Fitting an antibody to an acidic face of a lipocalin-like protein

How does a binder grip a surface where negative charges lie among greasy side chains? Carboxylates are costly to take out of water unless they find polar partners, while nonpolar groups favor being covered. This site, on a lipocalin-like domain-containing protein from Bacteroidota, mixes both across its strands and loops.

The target sequence is: MNIKTLLLIGLLVTAFACHTDDDMLSDLEGTYVGIFEREGITSQVELDFDNGTYIGESDTDRFPAICHGTYNIANNSLHFENLCYWTADFDWTLILYNNWTFTLEDNVLILTNSIGDTYTLTKQ

The starting binder is an antibody Fv: VH: QVQLQQSGPRLVRPSQTLSLTCAISGDSVSSSNARWSWIRQSPSRGLEWLGRTNYLSSWRNYYAVSVKSRITVNPDTSRNQFTLQLNSVTPEDTALYYCARENRENRFSRYFDYWGQGTLVTVSS VL: QSALTQPASVSGSPGQSITISCTGTSSEVGGLAFLSWYQQHPDKAPKVLLYDVSKRPSGVSSRFSGSKSGNTASLTISGLQAEDQADYHCSSWVYSSGFVFGGGTKLTVL

The two are predicted to dock like this:
């Protein structure tokens, strides 16, 4: 059994275990720009996070529908409460709300929902 | 201190294109902390936002639904200015036109902190 | 698209306080709307007085204050002065509509 190999494994485990929800919240905060995609159709997006509130826009009206609201993090998911008022004349599955799985690596935020929609955003 | 200086013709014939220019000093048209808008004012409509251009990773535009089919707002980084082009004008486009800077240093605020001096444009035969 | 509703005119005497209302929908005022106020003297461009309902930019007198209750925002001018005689406009950013403005209120200082 190689002692150097055991030390490397131990270092990797402790590094991952040192991250907290507060560190992830802090890392998330900022301005993000990128693309929303549904089934190959894309729209350019700005999405801003600050202290539990979000605001965003899309280049194509209501594709996606972002507007503004609140967010929190639990279990590798972002939960969005959308606080805007929406009319019934469009597909409400385009609204940014409820749970999205996410990754944040090298300033790239990827959000994915249960029907396969994605946001791919770069922190500015 | 940011200053916005407008120029352009004051009389335009119906069906032609209205073109105005806004020159910026004390800031950059490509600043990620600003958005650059055109707003007009008339007795019948009051103040009316028309659209904007801004730079955030790329150039972006957003236009009011009422004019979306006829409007273009263009930046010019070499002259540090932006322009309004409104096609197919009618007498209802007669108004006092302003350019304005939208402050975006706080991304959760939306307001116009600097305005041009205004240009009265008359659309008439 | 909804217009923000303001009274056409208000008046007051020097030293008094006056309030100008701005009423709209929940998306314009009542919710997390981005509401600002502008002062416009005759033949001049508008000048921002307040943003985010109640925040003053640097250089704006503390005599100008703002509040919101339900679907109505209010601009209050305390210690009214002759130079306060102007038009006052409220504005909000509204998703899908962009910026919307109230019809304006002419303040006369008597």
């Amino acid at each position: 059994m190689n002692i150097k190999t055991l030390l490397l494994i131990g270092l990797l485990v402790t590094a991952f275990a040192c991250h907290t929800d507060d560190d992830m919240l802090s890392d998330l905060e900022g301005t993000y720009v990128g693309i929303f995609e549904r089934e190959g159709i894309t729209s350019q997006v700005e999405l801003d996070f600050d202290n539990g509130t979000y605001i965003g826009e899309s280049d194509t009206d209501r594709f996606p529908a972002i507007c503004h609201g609140t967010y929190n993090i639990a279990n590798n998911s972002l939960h969005f409460e959308n606080l805007c008022y929406w009319t019934a004349d469009f597909d409400w599955t385009l609204i940014l709300y409820n749970n999205w799985t996410f990754t944040l690596e090298d300033n790239v935020l990827i959000l994915t929902n249960s029907i396969g929609d994605t946001y791919t955003l770069t922190k500015q | 201190q940011v200053q916005l200086q407008q120029s352009g013709p004051r009389l335009v014939r119906p069906s032609q294109t209205l073109s105005l220019t806004c020159a910026i000093s004390g800031d950059s048209v490509s600043s990620s902390n600003a958005r650059w808008s055109w707003i007009r004012q008339s007795p019948s409509r009051g103040l009316e936002w028309l659209g904007r251009t801004n730079y955030l990773s790329s150039w972006r535009n957003y236009y009011a639904v009422s004019v979306k089919s006829r409007i273009t707002v263009n930046p010019d980084t070499s002259r540090n200015q932006f322009t309004l082009q409104l096609n197919s004008v009618t007498p209802e486009d007669t108004a006092l036109y302003y350019c304005a800077r939208e402050n975006r240093e706080n991304r959760f605020s939306r307001y116009f902190d600097y305005w041009g001096q205004g240009t009265l444009v008359t659309v008439s035969s | 698209q909804s217009a923000l509703t303001q009274p056409a005119s208000v008046s007051g005497s020097p030293g008094q306080s006056i309030t100008i209302s701005c009423t709209g929908t929940s998306s314009e005022v009542g919710g997390l709307a981005f509401l600002s106020w502008y002062q416009q003297h005759p033949d001049k461009a508008p000048k921002v007085l307040l943003y985010d309902v109640s925040k003053r930019p640097s250089g704006v007198s503390s005599r100008f204050s703002g509040s919101k209750s339900g679907n109505t925002a209010s601009l209050t001018i305390s210690g009214l002065q002759a130079e306060d005689q102007a038009d006052y406009h409220c504005s909000s950013w509204v998703y899908s509509s962009g910026f919307v403005f109230g019809g304006g209120t002419k303040l006369t200082v008597l």

Every structure and outcome here comes from computation, with nothing measured. Numbering runs sequentially along each chain, not by an antibody scheme. Each candidate is made from, and compared with, the best design so far, called the reference.

Are E to Q at position 102, F to I at 108 and R to H at 110, all in heavy-chain CDR3, a gain, a loss or a wash? A large predicted loss. In the reference, F108 lies across target D48 to D50 and T53 to I55, R110 pairs with target E57, and E102 has no steady partner. The candidate cannot be placed reliably. Losing the ring and the charge could both matter, but neither is tested alone.

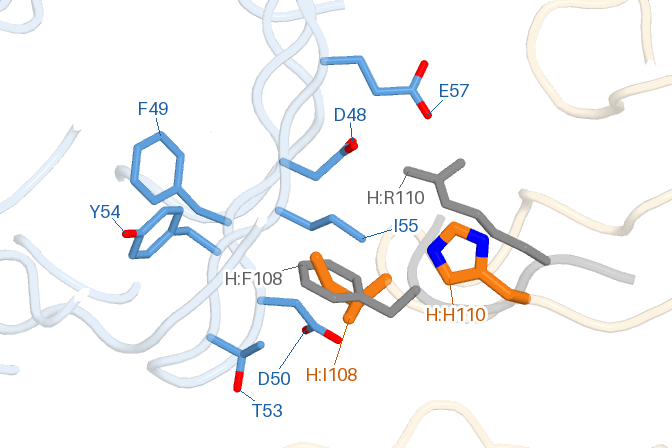
Heavy-chain F to I at 108 and R to H at 110, with old side chains gray, new ones orange, and target residues including D48, I55 and E57 blue. Throughout, dashed lines are the polar contacts of just the one model drawn; only those that persist from model to model count as bonds in the text.

Would F to Y at light-chain position 34 make the antibody bind less well? No, it is predicted to bind about as well. Either ring in this CDR1 position rests on target I55, and the added hydroxyl finds no evident partner. A new salt bridge from heavy-chain R104 to target D48 brings no clear benefit, so the reference stands.

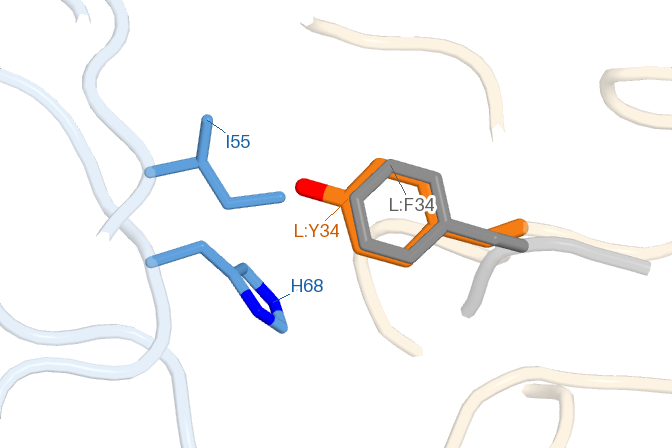
Light-chain F to Y at 34, beside target I55 and H68.

Are heavy-chain L to P at position 56 and R to A at 110, with light-chain Y to I at 95, worth keeping? No, predicted binding declines sharply. Heavy-chain L56 covers target V33 and E46, and R110 pairs with target E57. Light-chain Y95 meets target C67 and W86 and hydrogen-bonds to the P64 backbone. With three loops disturbed and no dependable complex, the blame cannot be divided.

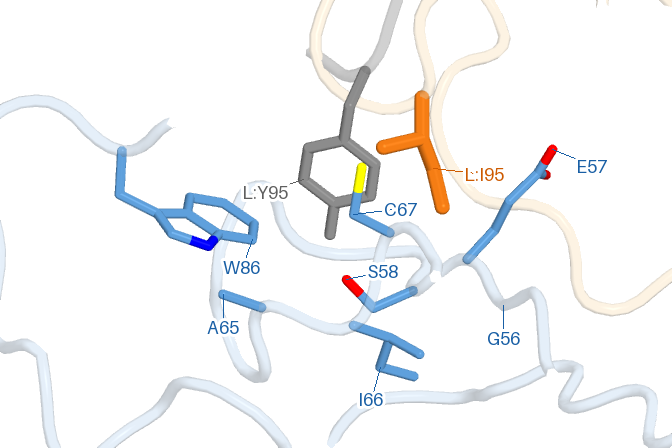
Light-chain Y to I at 95, overlaid on the reference pose near target A65, C67 and W86.

Would we regret ordering R to H at heavy-chain position 107? Probably; modelled binding gets worse. The CDR3 arginine lies against target D48. Histidine touches target G30, D48 and D50, and heavy-chain R104 gains a salt bridge to D48, so the contacts do not explain the decline. A mostly neutral ring may suit this acidic patch less well than a positive charge.

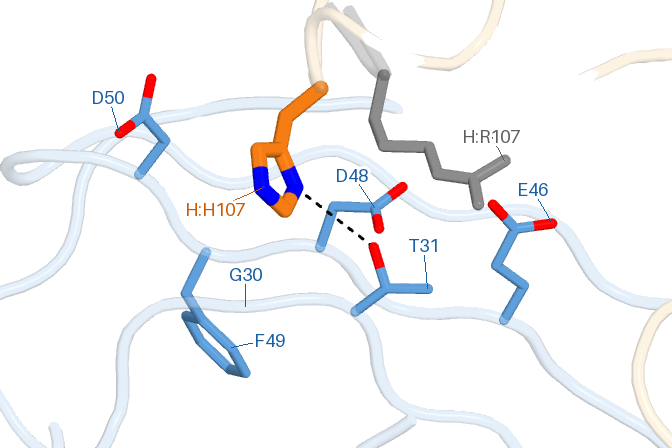
Heavy-chain R to H at 107, near target G30, D48 and D50.

Does Y to F at light-chain position 95 reduce affinity? No, predicted affinity increases. Without its hydroxyl, this CDR3 residue loses the hydrogen bond to target P64, but the ring stays on target C67 and W86 and adds R62, A65 and F90. Broader packing seems to outweigh the lost bond. This candidate becomes the reference.

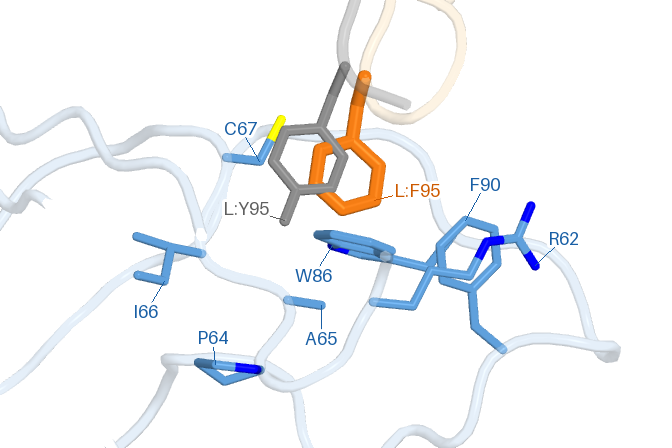
Light-chain Y to F at 95, among target R62, P64, A65, C67, W86 and F90.

Do heavy-chain R to I at position 110 and light-chain S to L at 26 amount to a gain, a loss or a wash? A predicted loss. The leucine sits more fully on target Y85 than serine does, but the isoleucine gives up the salt bridge to target E57 and only grazes I55. Light-chain F95 also loses target A65, and light-chain S96 its hydrogen bond to target R62. The missing charge is a plausible cause.

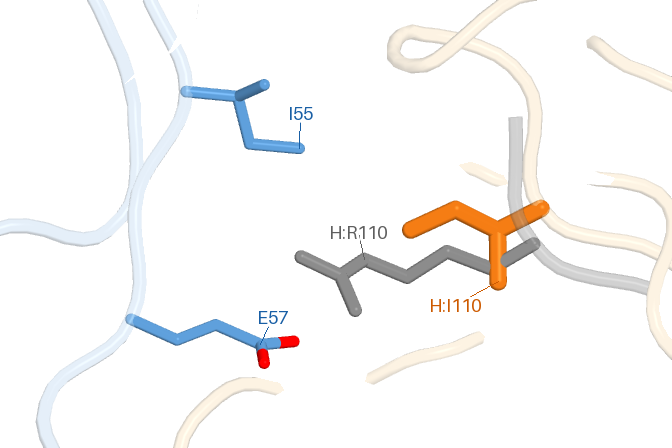
Heavy-chain R to I at 110, beside target I55 and E57.

Would a candidate with S to R at heavy-chain position 57 bind less well than the reference? Yes, far less well in the prediction. This small CDR2 serine fits against target V33 and hydrogen-bonds to Q124. With arginine, no convincing arrangement emerges, perhaps for lack of room. An acidic target need not welcome a positive charge everywhere.

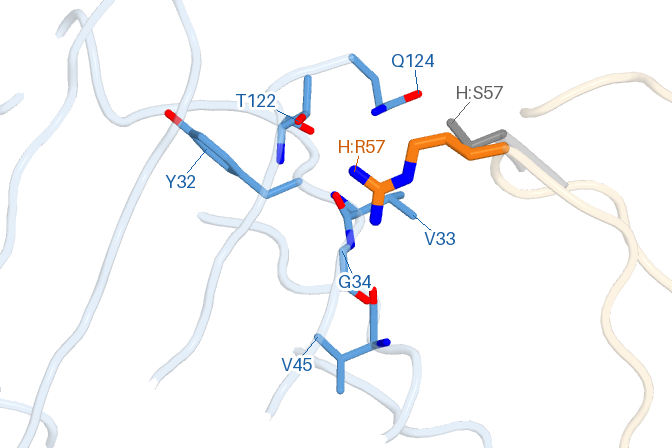
Heavy-chain S to R at 57, overlaid on the reference pose near target V33, T122 and Q124.

Would it pay to adopt heavy-chain S to Y at position 57, with light-chain W to H at 93 and F to I at 95? No, computed binding falls steeply. The serine bonded to target Q124 becomes bulky, the tryptophan brushing target E57 shrinks, and the ring on target C67 and W86 disappears. The resulting complex is too uncertain to show which matters most.

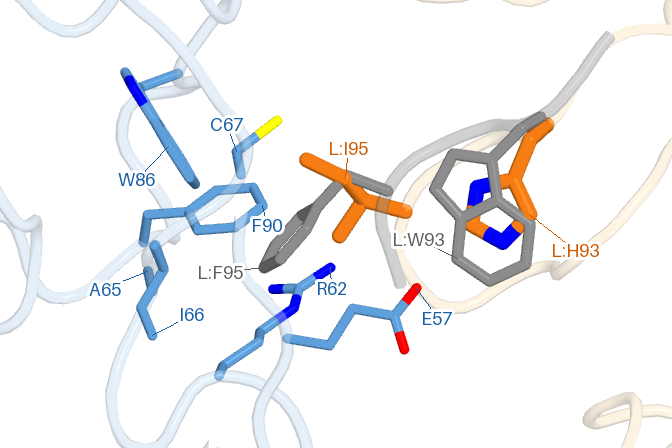
Light-chain F to I at 95 and W to H at 93, overlaid on the reference pose near target E57, C67 and W86.

Would we be sorry to order heavy-chain F to P at position 108, with light-chain F to Y at 95 and G to S at 98? Probably; predicted binding gets much worse. No trustworthy new contacts can be read. Light-chain G98 has no regular partner, and tyrosine at 95 is tolerated in the starting design. Suspicion falls on proline, which removes the ring from target T53 to I55 and constrains the loop.

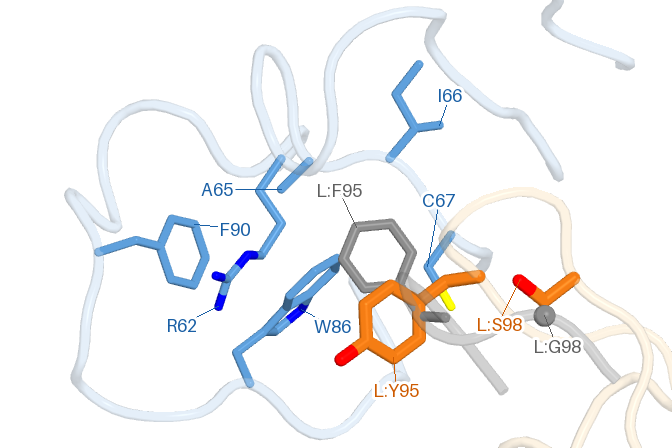
Light-chain F to Y at 95 and G to S at 98, with target R62, C67, W86 and F90.

Does R to T at heavy-chain position 107 lower affinity? Yes, computed affinity drops greatly. Arginine rests against target D48, whereas the threonine candidate finds no settled placement. Together with the histidine result, this suggests that length and positive charge matter here more than the modest contact implies.

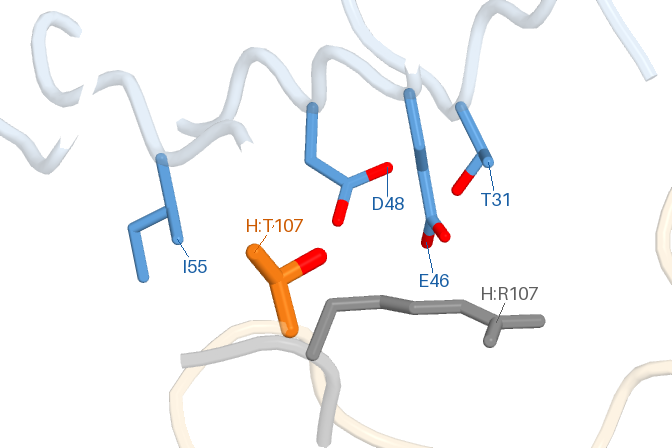
Heavy-chain R to T at 107, near target T31, E46 and D48.

Gain, loss or wash for heavy-chain R to V at position 60 and F to L at 108, with light-chain F to W at 95? A large loss is predicted. The replacements remove a salt bridge to target D59, take the flat ring off target T53 to I55, and enlarge the ring beside target W86. Without a credible complex, their effects remain entangled.

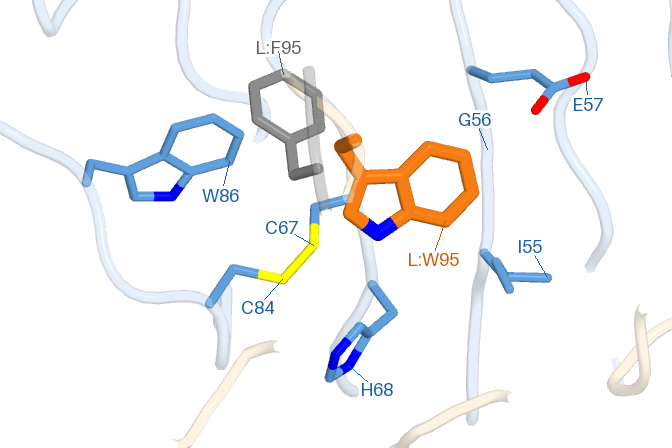
Light-chain F to W at 95, near target I55, C67, H68 and W86.

Would heavy-chain S to T at position 57 and R to I at 110 weaken binding? Yes, weaker binding is expected. Threonine stays on target V33 but misses the Q124 hydrogen bond, while isoleucine again trades the target E57 salt bridge for a glancing touch on I55. Heavy-chain S58 gains a bond to target Q44, but light-chain CDR3 loses contacts with target R62 and A65. Either replacement could contribute.

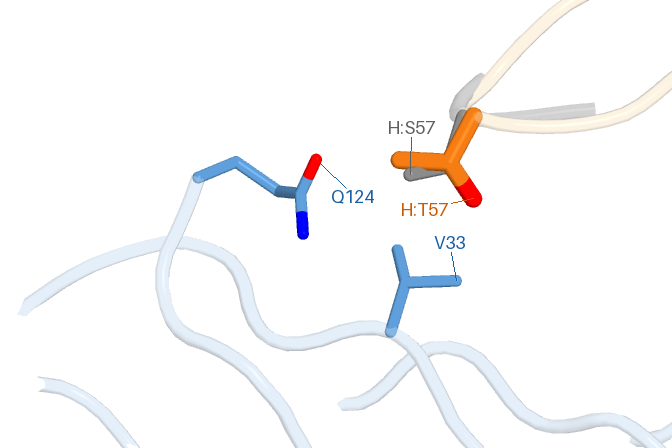
Heavy-chain S to T at 57, beside target V33 and Q124.

Are S to Q at position 58 and R to L at 60, both in heavy-chain CDR2, worth adopting? Yes, predicted binding improves. Where serine only brushes target Q44, the longer glutamine hydrogen-bonds to it and reaches V33. Leucine surrenders the salt bridge to target D59 but covers V33, Q44 and E46.

Nearby, heavy-chain R52 and Y62 gain polar bonds to target E46, although heavy-chain R35 loses target E57 and light-chain S96 loses target R62. Covering these strands while giving E46 partners appears a good trade. Both replacements enter the reference and share the credit.

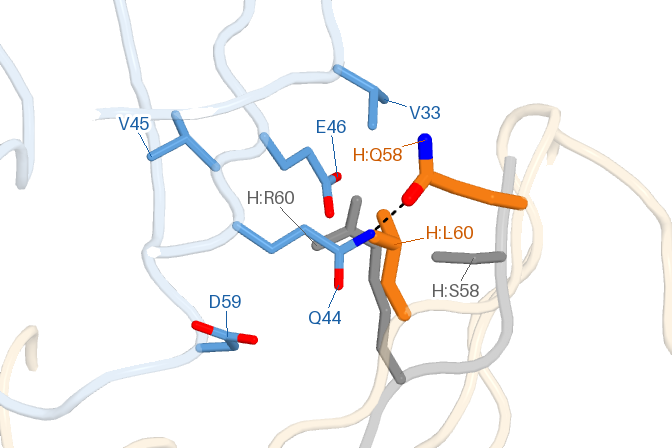
Heavy-chain S to Q at 58 and R to L at 60, with target V33, Q44, E46 and D59.

Would heavy-chain N to G at position 33 and F to P at 108 be an order to regret? Probably; modelled binding is far worse. Position 33, in CDR1, makes no lasting contact before or after. Proline keeps only target I55, abandoning D48, D50, T53 and Y54. Heavy-chain contacts with target T31 and E46 also thin out, though light-chain F95 gains target I55 and H68. Losing the ring is the likelier cause.

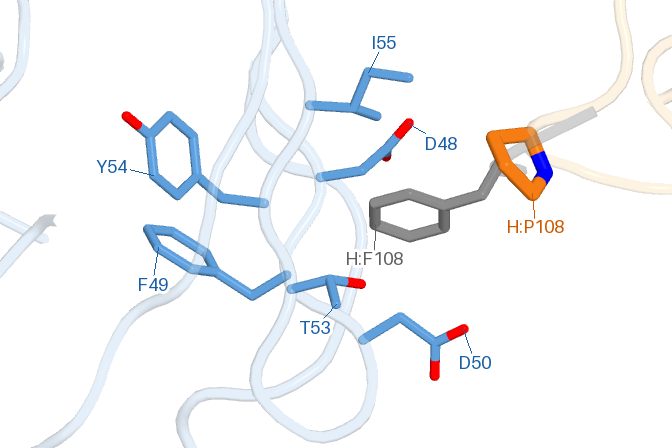
Heavy-chain F to P at 108, with target D48 to D50 and T53 to I55.

Does S to I at heavy-chain position 57 reduce affinity? Yes, predicted affinity decreases greatly. Serine now bonds to target Q124 through both backbone and side chain. Isoleucine has no hydroxyl and more bulk, and its candidate has no reliable bound structure. As with arginine and tyrosine here, crowding is a reasonable inference.

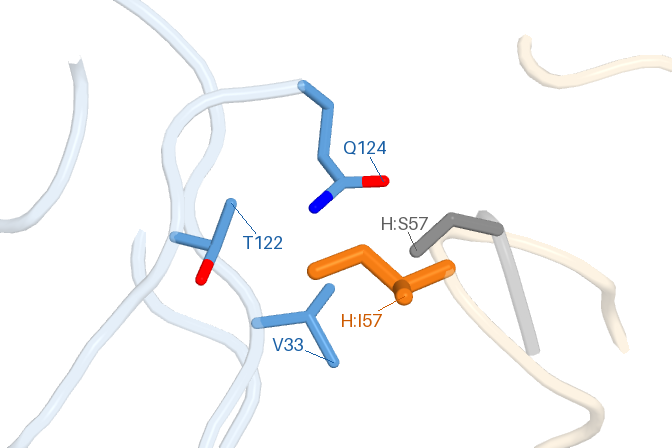
Heavy-chain S to I at 57, overlaid on the reference pose near target V33, T122 and Q124.

Are light-chain G to S at position 30, G to Y at 31 and F to Y at 95 a gain, a loss or a wash? A predicted gain. Neither CDR1 glycine engages the target steadily. Now S30 touches target Y85, while Y31 lies along target L83, C84 and Y85 and hydrogen-bonds to H68. Light-chain Y95 leaves target R62, keeps A65, C67 and W86, adds E57, and bonds to the P64 and I66 backbones.

Light-chain E28 also reaches target T87, and light-chain W93 bonds to target E57. Since phenylalanine wins at 95 when tested alone, the new CDR1 surface may drive the gain or alter what suits 95. All three replacements join the reference.

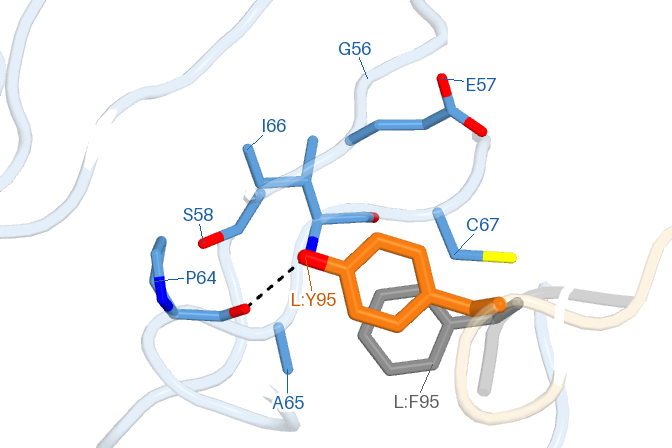
Light-chain F to Y at 95, beside target E57 and P64 to C67.

Would light-chain W to I at position 93 and Y to D at 95 bind less well? Yes, less well by prediction. Tryptophan spans target I55, E57 and C67, while isoleucine hardly reaches I55. Aspartate pairs with target R62 and retains W86, but forfeits tyrosine's backbone bonds and most of its packing. Heavy-chain R35 and R110 gain salt bridges as R107 loses one. The new charge pairs apparently cannot make up for the rings.

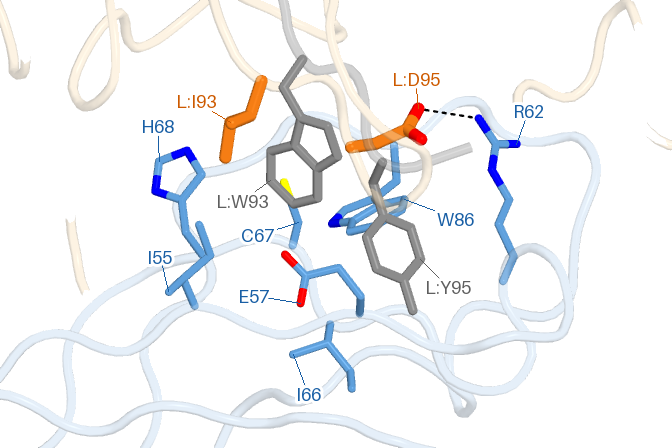
Light-chain W to I at 93 and Y to D at 95, with target I55, E57, R62, C67 and W86.

The best design overall carries heavy-chain Q58 and L60 and light-chain S30 and Y31, with light-chain position 95 back at its original tyrosine. It is predicted to bind far better than the start, and its modelled interface is a confident one.

Its sequence is: VH: QVQLQQSGPRLVRPSQTLSLTCAISGDSVSSSNARWSWIRQSPSRGLEWLGRTNYLSQWLNYYAVSVKSRITVNPDTSRNQFTLQLNSVTPEDTALYYCARENRENRFSRYFDYWGQGTLVTVSS VL: QSALTQPASVSGSPGQSITISCTGTSSEVSYLAFLSWYQQHPDKAPKVLLYDVSKRPSGVSSRFSGSKSGNTASLTISGLQAEDQADYHCSSWVYSSGFVFGGGTKLTVL

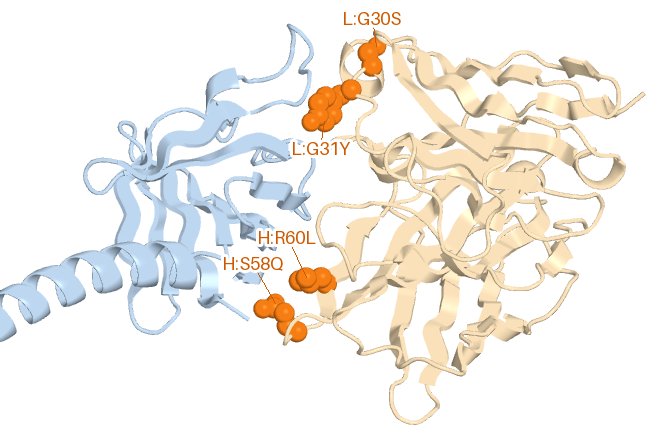
The whole final complex, with the target pale blue, the binder pale orange, and side chains that differ from the start as orange spheres.

Against this target, the predictions favor arginines at heavy-chain positions 35, 52, 104, 107 and 110, facing target E46, D48, D50 and E57. They favor an aromatic ring at heavy-chain 108 over target T53 to I55, and a small serine at heavy-chain 57 for target Q124. Around target V33 and Q44, they favor heavy-chain leucines at 56 and 60 with a hydrogen-bonding glutamine at 58.

On the light-chain side, they favor S30 and Y31 together against target H68 and L83 to Y85, and rings at 34, 93 and 95 over target I55, E57, C67 and W86. Phenylalanine or tyrosine serves at 34 and, depending on its neighbors, at 95. The predictions argue against bulk at heavy-chain 57, loss of charge at heavy-chain 107 or 110, and nonaromatic residues at heavy-chain 108 or light-chain 93 and 95, although only the warnings for 57 and 107 rest on single replacements.